The target is a helix-turn-helix protein from Bifidobacterium, and the binder is a nanobody, with both chains numbered sequentially from the first residue shown.

Target sequence: MKTLSSFCKAMAQIMRSRMAFHDITQSEMAEAIGISQSQLSKILRAERTIDLETFEAFCETLGESTADLVKDGESIAERTKETNPDRYQPAAKFSLVEDNTRMIITRTACDE

Starting nanobody: EVQLVESGGGLVQAGGSLRLSCVASGIDIDFNLMAWYRQPPGNERDWVATILLGSTRYADSVKGRFTVSRDNAKNTLYLQMNSLEPEDTATYYCWDDENQIWGQGTLVTVSS

In silico complex, binder last:
Amino acid sequence: MKTLSSFCKAMAQIMRSRMAFHDITQSEMAEAIGISQSQLSKILRAERTIDLETFEAFCETLGESTADLVKDGESIAERTKETNPDRYQPAAKFSLVEDNTRMIITRTACDE
Amino acid sequence: EVQLVESGGGLVQAGGSLRLSCVASGIDIDFNLMAWYRQPPGNERDWVATILLGSTRYADSVKGRFTVSRDNAKNTLYLQMNSLEPEDTATYYCWDDENQIWGQGTLVTVSS
Repeated sequence: MKTLSSFCKAMAQIMRSRMAFHDITQSEMAEAIGISQSQLSKILRAERTIDLETFEAFCETLGESTADLVKDGESIAERTKETNPDRYQPAAKFSLVEDNTRMIITRTACDE
Repeated sequence: EVQLVESGGGLVQAGGSLRLSCVASGIDIDFNLMAWYRQPPGNERDWVATILLGSTRYADSVKGRFTVSRDNAKNTLYLQMNSLEPEDTATYYCWDDENQIWGQGTLVTVSS
């Protein structure tokens, strides 16, 4: 089974926390954003990714900024990278890096 | 392993103040939804306050008198309780929503 990236797991954590902060149930949120409770549950457990339109609807339901939630998720994922690099899971398989004076594609480091 | 340890409870006269502490070990709590609950003698555990990052919420019965805060450097959650009333008498518990764990509680007794 494919595990989701550290950022996706962080976003799932932030989404769970925001729902709990606002006292909204998974059933209420699923109805508000137009997906099944089963699909939302998988997203919140980081077993399934969330698409951008669904994420936008999630934030609109809570009256929260999409940029703010993403920033919080990035902070959590960065904390994992800094404190537990062996557990850090990037999303990209390859990335551009500078080699001498040019950008080249190289395999992205993942949990080794 | 995550552990939450409350302290700062005791006997105080009505109108007085106390500050409760909840020290977390095993994880950083600054990205987690954290809460204070209290259990009056012979009653169920009642929600008191919630903090998530920079956002706080309070039960109506404590608004304006209680303040939840945290100190990231000490990995510690606080509850500042002012203008205490006899009905605030309870065992106060710290809650970490991400890990679904309680502390052991600290007893606050407010005498008239």

Every structure and every binding effect described here is computed; none has been measured at the bench.

The first mutant carries one replacement, L53F, in CDR2 of the nanobody. The interface with the target after L53F is predicted to be more stable. In the starting design, binder Leu53 touches only Asp72 of the target. Phe53 keeps that contact and adds Ile14 and Ile76, two nonpolar target residues. A plausible reason is size: the larger, aromatic side chain covers more nonpolar surface. L53F is carried forward, and this mutant becomes the incumbent.

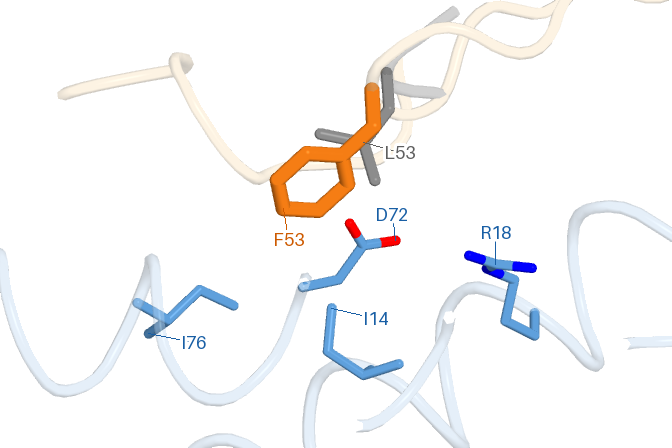
Binder replacement L53F, with the old side chain in gray, the new one in orange, and target residues Ile14, Arg18, Asp72 and Ile76 in blue. In every panel, a dashed line is a polar contact in that particular model; the text counts only contacts that most of the models share.

Next comes L33R, in CDR1. As a result of L33R, predicted affinity decreases sharply. In the incumbent, binder Leu33 rests against Ser17, Ala20 and Phe21 of the target. With Arg33 the model no longer settles on a reliable placement, so no new contacts can be read. Probably a long, charged side chain is a poor substitute for leucine beside Ala20 and Phe21. The incumbent keeps Leu33.

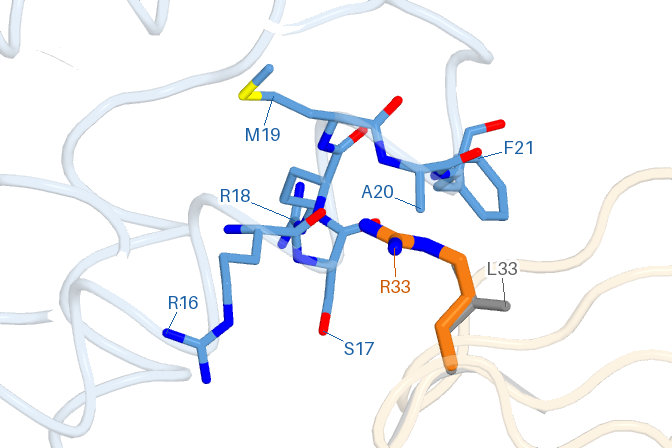
Binder replacement L33R laid onto the earlier design's pose, near target residues Arg16, Ser17, Arg18, Met19, Ala20 and Phe21.

The next mutant pairs F53S in CDR2 with D97V in CDR3. The pair is worth a look, because it is predicted to impair binding to the target severely. Phe53 is the residue that reaches Ile14, Asp72 and Ile76, whereas Asp97 makes only slight contact with target Ala20. The modelled complex loses its dependable arrangement, so the contacts of Ser53 and Val97 remain unknown. Serine is small and polar, and likely cannot cover what phenylalanine covers, but the two replacements are not separated here. Neither is kept.

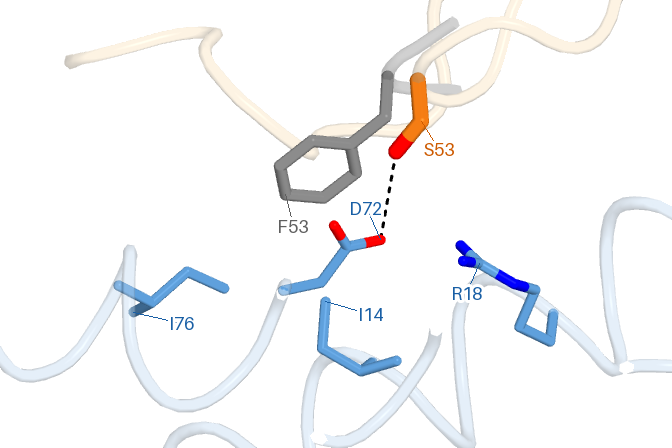
Binder replacement F53S, shown with target residues Ile14, Arg18, Asp72 and Ile76.

Another double mutant combines F31Y in CDR1 with L52P in CDR2. For the F31Y and L52P variant, the predicted strength of binding shrinks drastically. In the incumbent, Phe31 lies against Ser75, Ile76 and Arg79 of the target, and its backbone hydrogen-bonds to Gln13. Leu52 lies against Ser17, Arg18 and Phe21. No trustworthy pose shows what replaces these contacts. Proline is smaller than leucine and may fill less of the space at position 52, though the share owed to Tyr31 is unknown. The incumbent stands.

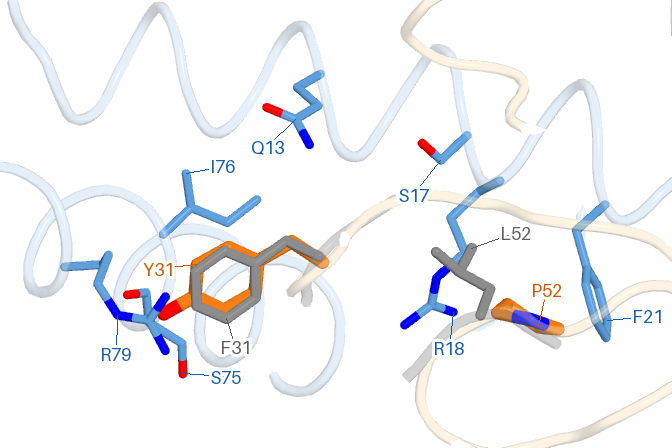
Binder replacements F31Y and L52P laid onto the earlier design's pose, near target residues Gln13, Ser17, Arg18, Phe21, Ser75, Ile76 and Arg79.

Two CDR1 replacements follow together, D30V and L33Q. The interface with the target after D30V and L33Q is predicted to be far less stable. Binder Asp30 forms a salt bridge with target Arg79, and Leu33 covers Ser17, Ala20 and Phe21. The variant's placement is too uncertain to say what Val30 and Gln33 touch. Valine has no charge to offer Arg79, which may account for part of the loss; the effect of Gln33 cannot be split off. Both positions revert to the incumbent's residues.

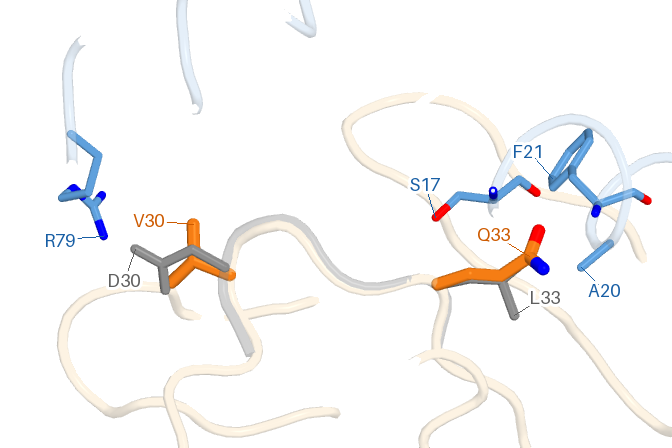
Binder replacements L33Q and D30V laid onto the earlier design's pose, near target residues Ser17, Ala20, Phe21 and Arg79.

The next mutant joins L33Y in CDR1 to R57S in CDR2. As a result of L33Y and R57S, affinity is expected to fall steeply. The incumbent's Arg57 lies against target Phe21, and its side chain hydrogen-bonds to the backbone of that same residue. Leu33 covers Phe21 too, along with Ser17 and Ala20. Once more the model gives no firm geometry for the new side chains. Serine is much shorter than arginine and perhaps cannot span the same distance, but Tyr33 changes at the same time, so the blame stays shared. The incumbent is unchanged.

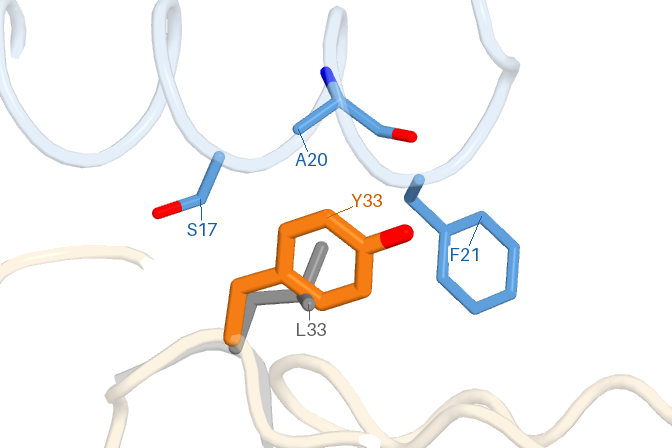
Binder replacement L33Y laid onto the earlier design's pose, near target residues Ser17, Ala20 and Phe21.

L33F arrives with D97Y in CDR3. This pair is worth a look, because it is predicted to weaken binding to the target greatly, even though its interface can be read. Phe33 still touches Ala20 and Phe21 but gives up Ser17. Tyr97 gains contact with Arg16 and Ala20. Elsewhere, binder Arg57 picks up a salt bridge with target Asp23, while Thr50 comes away from Phe21. Gains and losses look roughly balanced, so the contacts do not explain so large a drop. The incumbent keeps Leu33 and Asp97.

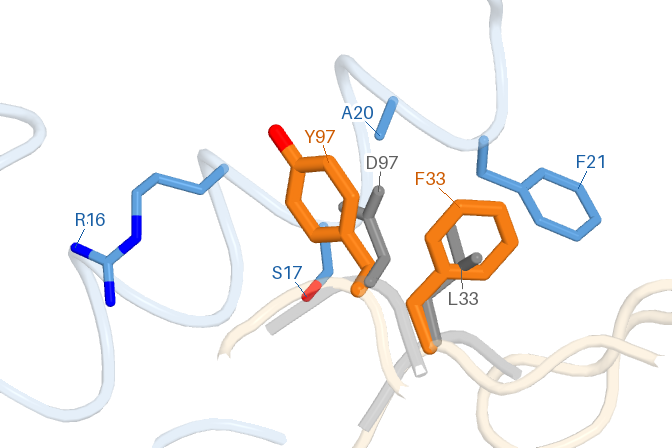
Binder replacements L33F and D97Y, shown with target residues Arg16, Ser17, Ala20 and Phe21.

S55A is a single replacement in CDR2. For the S55A variant, the predicted strength of binding persists, about level with the incumbent. Ser55 rests against target Phe21, and Ala55 does the same. The two side chains are similar in size, and the serine hydroxyl makes no visible bond to the target, so losing it plausibly costs little. With no gain to bank, the incumbent retains Ser55.

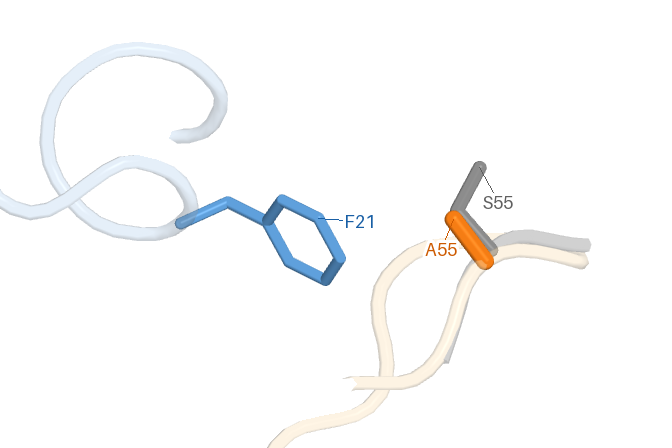
Binder replacement S55A, shown with target residue Phe21.

L33T tests position 33 by itself. The interface with the target after L33T is predicted to be about as stable as before. Thr33 still lies against Ala20 and Phe21, and its side chain now hydrogen-bonds to the backbone of Ser17. Around it, the backbone of binder Phe31 gains a hydrogen bond to Ser17 and Asp97 settles against Ala20, while Glu98 loses its contact with Gln13. Threonine is small and polar, so its new hydrogen bond may offset the nonpolar contact given up with leucine. Leu33 nevertheless remains in the incumbent.

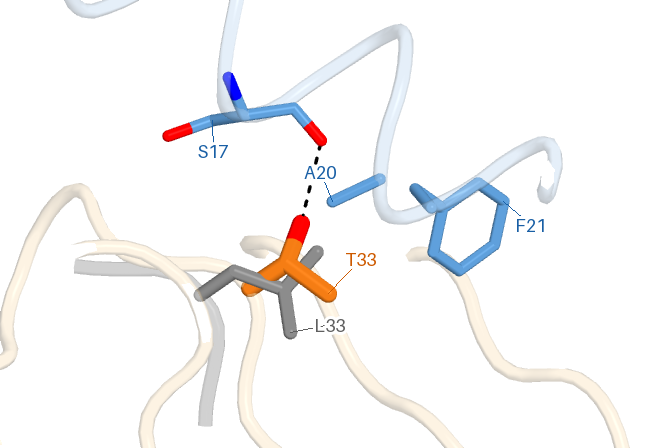
Binder replacement L33T, shown with target residues Ser17, Ala20 and Phe21.

F31Q is also made alone, in CDR1. As a result of F31Q, predicted affinity holds. Phe31 and Gln31 both touch Ile76 and Arg79, and both hydrogen-bond to Gln13 through their backbone. Where Phe31 lies against Ser75, the side chain of Gln31 hydrogen-bonds to that residue's backbone. Leu52 of the binder also gains contact with Ile14. The polar side chain seems to make up for the lost aromatic ring, which suggests that aromaticity is not essential here. Phe31 stays in the incumbent.

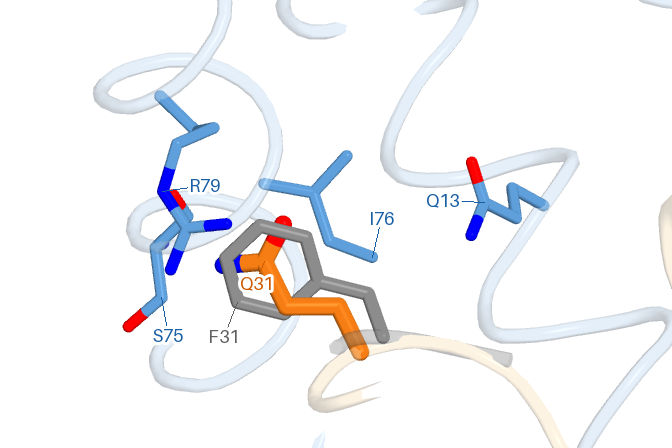
Binder replacement F31Q, shown with target residues Gln13, Ser75, Ile76 and Arg79.

Two neighbors in CDR2 change next, T56R and R57K. The double mutant is worth a look, because it is predicted to improve binding to the target. At position 56, threonine and arginine alike make only marginal contact with Phe21. Lys57 keeps both of Arg57's interactions with Phe21, the packing and the side-chain hydrogen bond to its backbone, and adds a salt bridge with Asp23. Asp30 also comes to rest against Arg79. The opposite charges of Lys57 and Asp23 offer a likely reason, although the pair leaves the credit undivided. Both replacements are carried forward, joining Phe53 in the new incumbent.

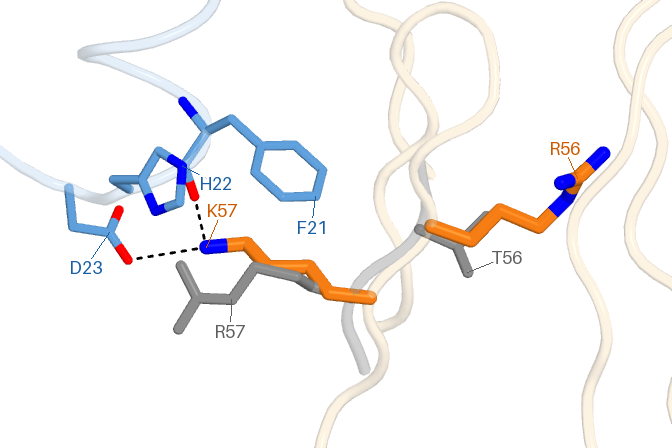
Binder replacements R57K and T56R, shown with target residues Phe21, His22 and Asp23.

The following mutant holds L52R and K57L, again in CDR2. For the L52R and K57L variant, the strength of binding is predicted to shrink dramatically. Leu52 covers Ser17, Arg18 and Phe21 in the incumbent, while Lys57 bonds to the backbone of Phe21 and pairs with Asp23. The model cannot place the altered binder with confidence. Arg52 would bring a positive charge toward the positive Arg18, a plausible source of repulsion, but Leu57 also removes a useful charge. Neither replacement is adopted.

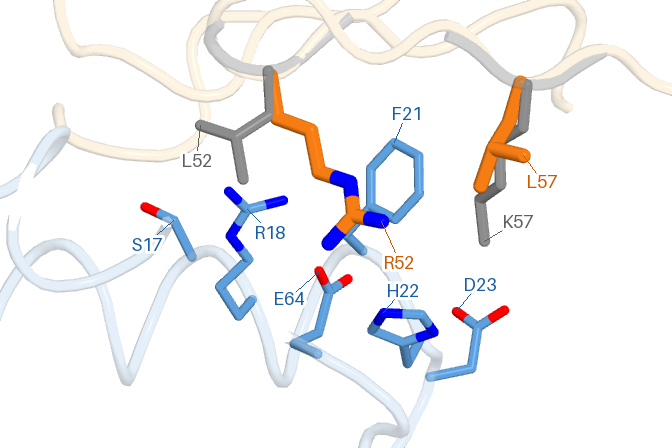
Binder replacements L52R and K57L laid onto the earlier design's pose, near target residues Ser17, Arg18, Phe21, His22, Asp23 and Glu64.

G54S and K57R come as a pair in the same loop. The interface with the target after G54S and K57R is predicted to be less stable. Residue 54 has no lasting contact with the target as either glycine or serine. Arg57 retains the packing on Phe21 and the hydrogen bond to its backbone, but the salt bridge with Asp23 disappears, and Asp30 loses its packing on Arg79. The missing salt bridge may matter, yet arginine carries the same positive charge as lysine, so charge alone does not explain the difference. The incumbent keeps Gly54 and Lys57.

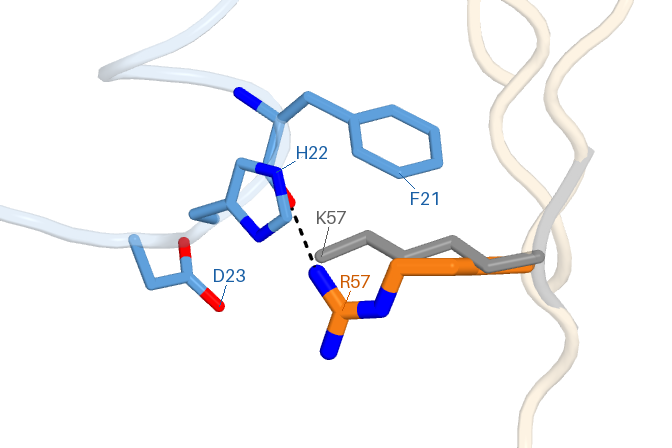
Binder replacement K57R, shown with target residues Phe21, His22 and Asp23.

The next mutant alters two leucines, with L33I in CDR1 and L52F in CDR2. As a result of L33I and L52F, predicted affinity drops severely. The two leucines share Ser17 and Phe21; Leu33 also covers Ala20, and Leu52 also covers Arg18. No reliable arrangement emerges for the new pair. All these side chains are nonpolar, so polarity is not the issue. Phenylalanine is bulkier than leucine and may not fit at position 52, but Ile33 could contribute as well. Both leucines remain.

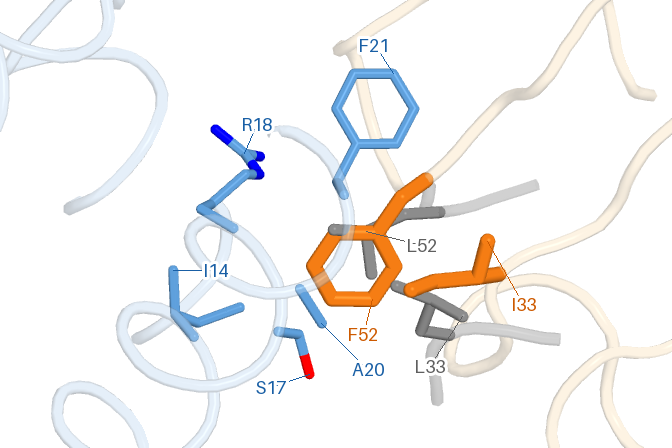
Binder replacements L52F and L33I, shown with target residues Ile14, Ser17, Arg18, Ala20 and Phe21.

T50S in CDR2 is combined with E98D in CDR3. The pair is worth a look, because it is predicted to impair binding to the target. Ser50 touches Phe21 just as Thr50 does. Glu98, however, lies against Gln13 and forms a salt bridge with Arg16; Asp98 loses both and hydrogen-bonds to Ser17 instead. Other binder contacts go too: Asp30 with Arg79 (its packing), Asn32 with Gln13, and Leu33 with Ser17. Aspartate has glutamate's charge on a shorter side chain, which may leave Arg16 out of reach. The incumbent keeps Thr50 and Glu98.

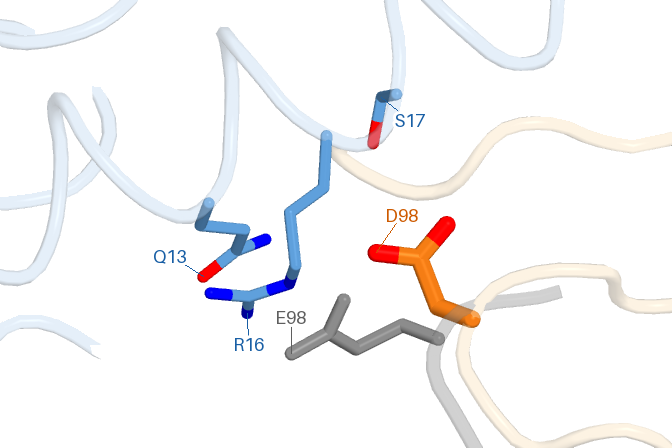
Binder replacement E98D, shown with target residues Gln13, Arg16 and Ser17.

F31L in CDR1 is joined by R56T, which restores the threonine of the starting design. For the F31L and R56T variant, the predicted strength of binding grows. Leu31 touches the same three target residues as Phe31: Ser75, Ile76 and Arg79. Thr56 makes as little contact as Arg56 did. Nearby, Asp28 gains packing on Arg79 and Phe53 gains Ser75, while Asp30 gives up its packing on Arg79. Leucine's smaller size may let its neighbors sit closer, but the contacts do not settle the matter, nor do they divide the credit. Both replacements are carried forward.

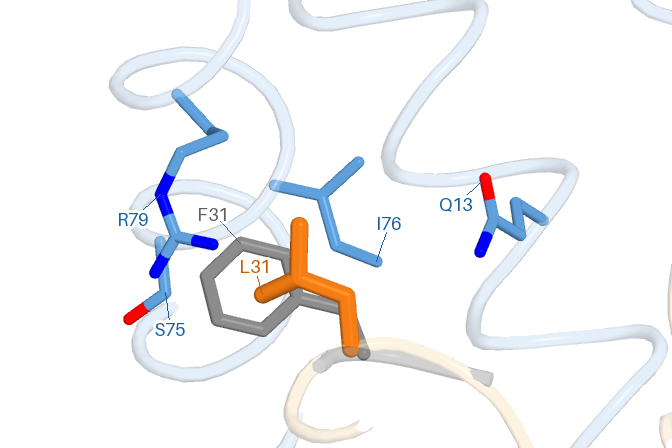
Binder replacement F31L, shown with target residues Gln13, Ser75, Ile76 and Arg79.

This mutant is the overall best, and it is predicted to bind far more strongly than the starting nanobody. It differs from the start by F31L, L53F and R57K.

Final nanobody: EVQLVESGGGLVQAGGSLRLSCVASGIDIDLNLMAWYRQPPGNERDWVATILFGSTKYADSVKGRFTVSRDNAKNTLYLQMNSLEPEDTATYYCWDDENQIWGQGTLVTVSS

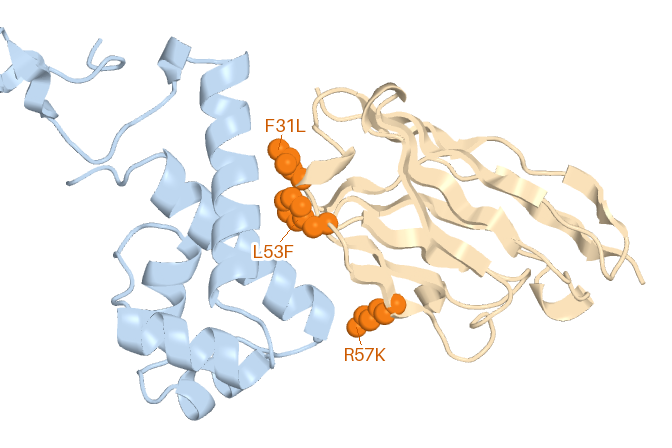
The whole final complex, with the target in pale blue, the binder in pale orange, and the side chains that differ from the start as orange spheres.

What this target wants, according to the predictions, is a nonpolar center with well-placed charges around it. Position 53 favors a large aromatic side chain: phenylalanine reaches Ile14, Asp72, Ser75 and Ile76, and L53F earns its gain alone. Position 52 favors leucine against Ile14, Ser17, Arg18 and Phe21. Proline, arginine and phenylalanine all accompany severe losses there, though always beside a second replacement.

Position 33 favors leucine, with threonine a near equal. Arginine is strongly disfavored on its own; glutamine, tyrosine, phenylalanine and isoleucine fare badly only in pairs, so their individual costs are uncertain. Position 31 is more forgiving: glutamine matches phenylalanine, and leucine appears in the best design, though its own share of that gain is unproven.

Among the charged positions, 57 favors lysine, which touches Phe21 and pairs with Asp23. Arginine there looks weaker, with some doubt because other residues change alongside it. Glutamate at 98 suits Arg16, and the shorter aspartate is probably a poor trade. Asp28 and Asp30 both face Arg79; the first is never varied, and the second is lost only in a failed pair, so keeping both is the cautious choice.

Small side chains at 50 and 55 are enough to touch Phe21, and position 56 appears to add little. The predictions advise against placing positive charge near Arg18, shrinking the side chain at 53, or removing the positive charge at 57.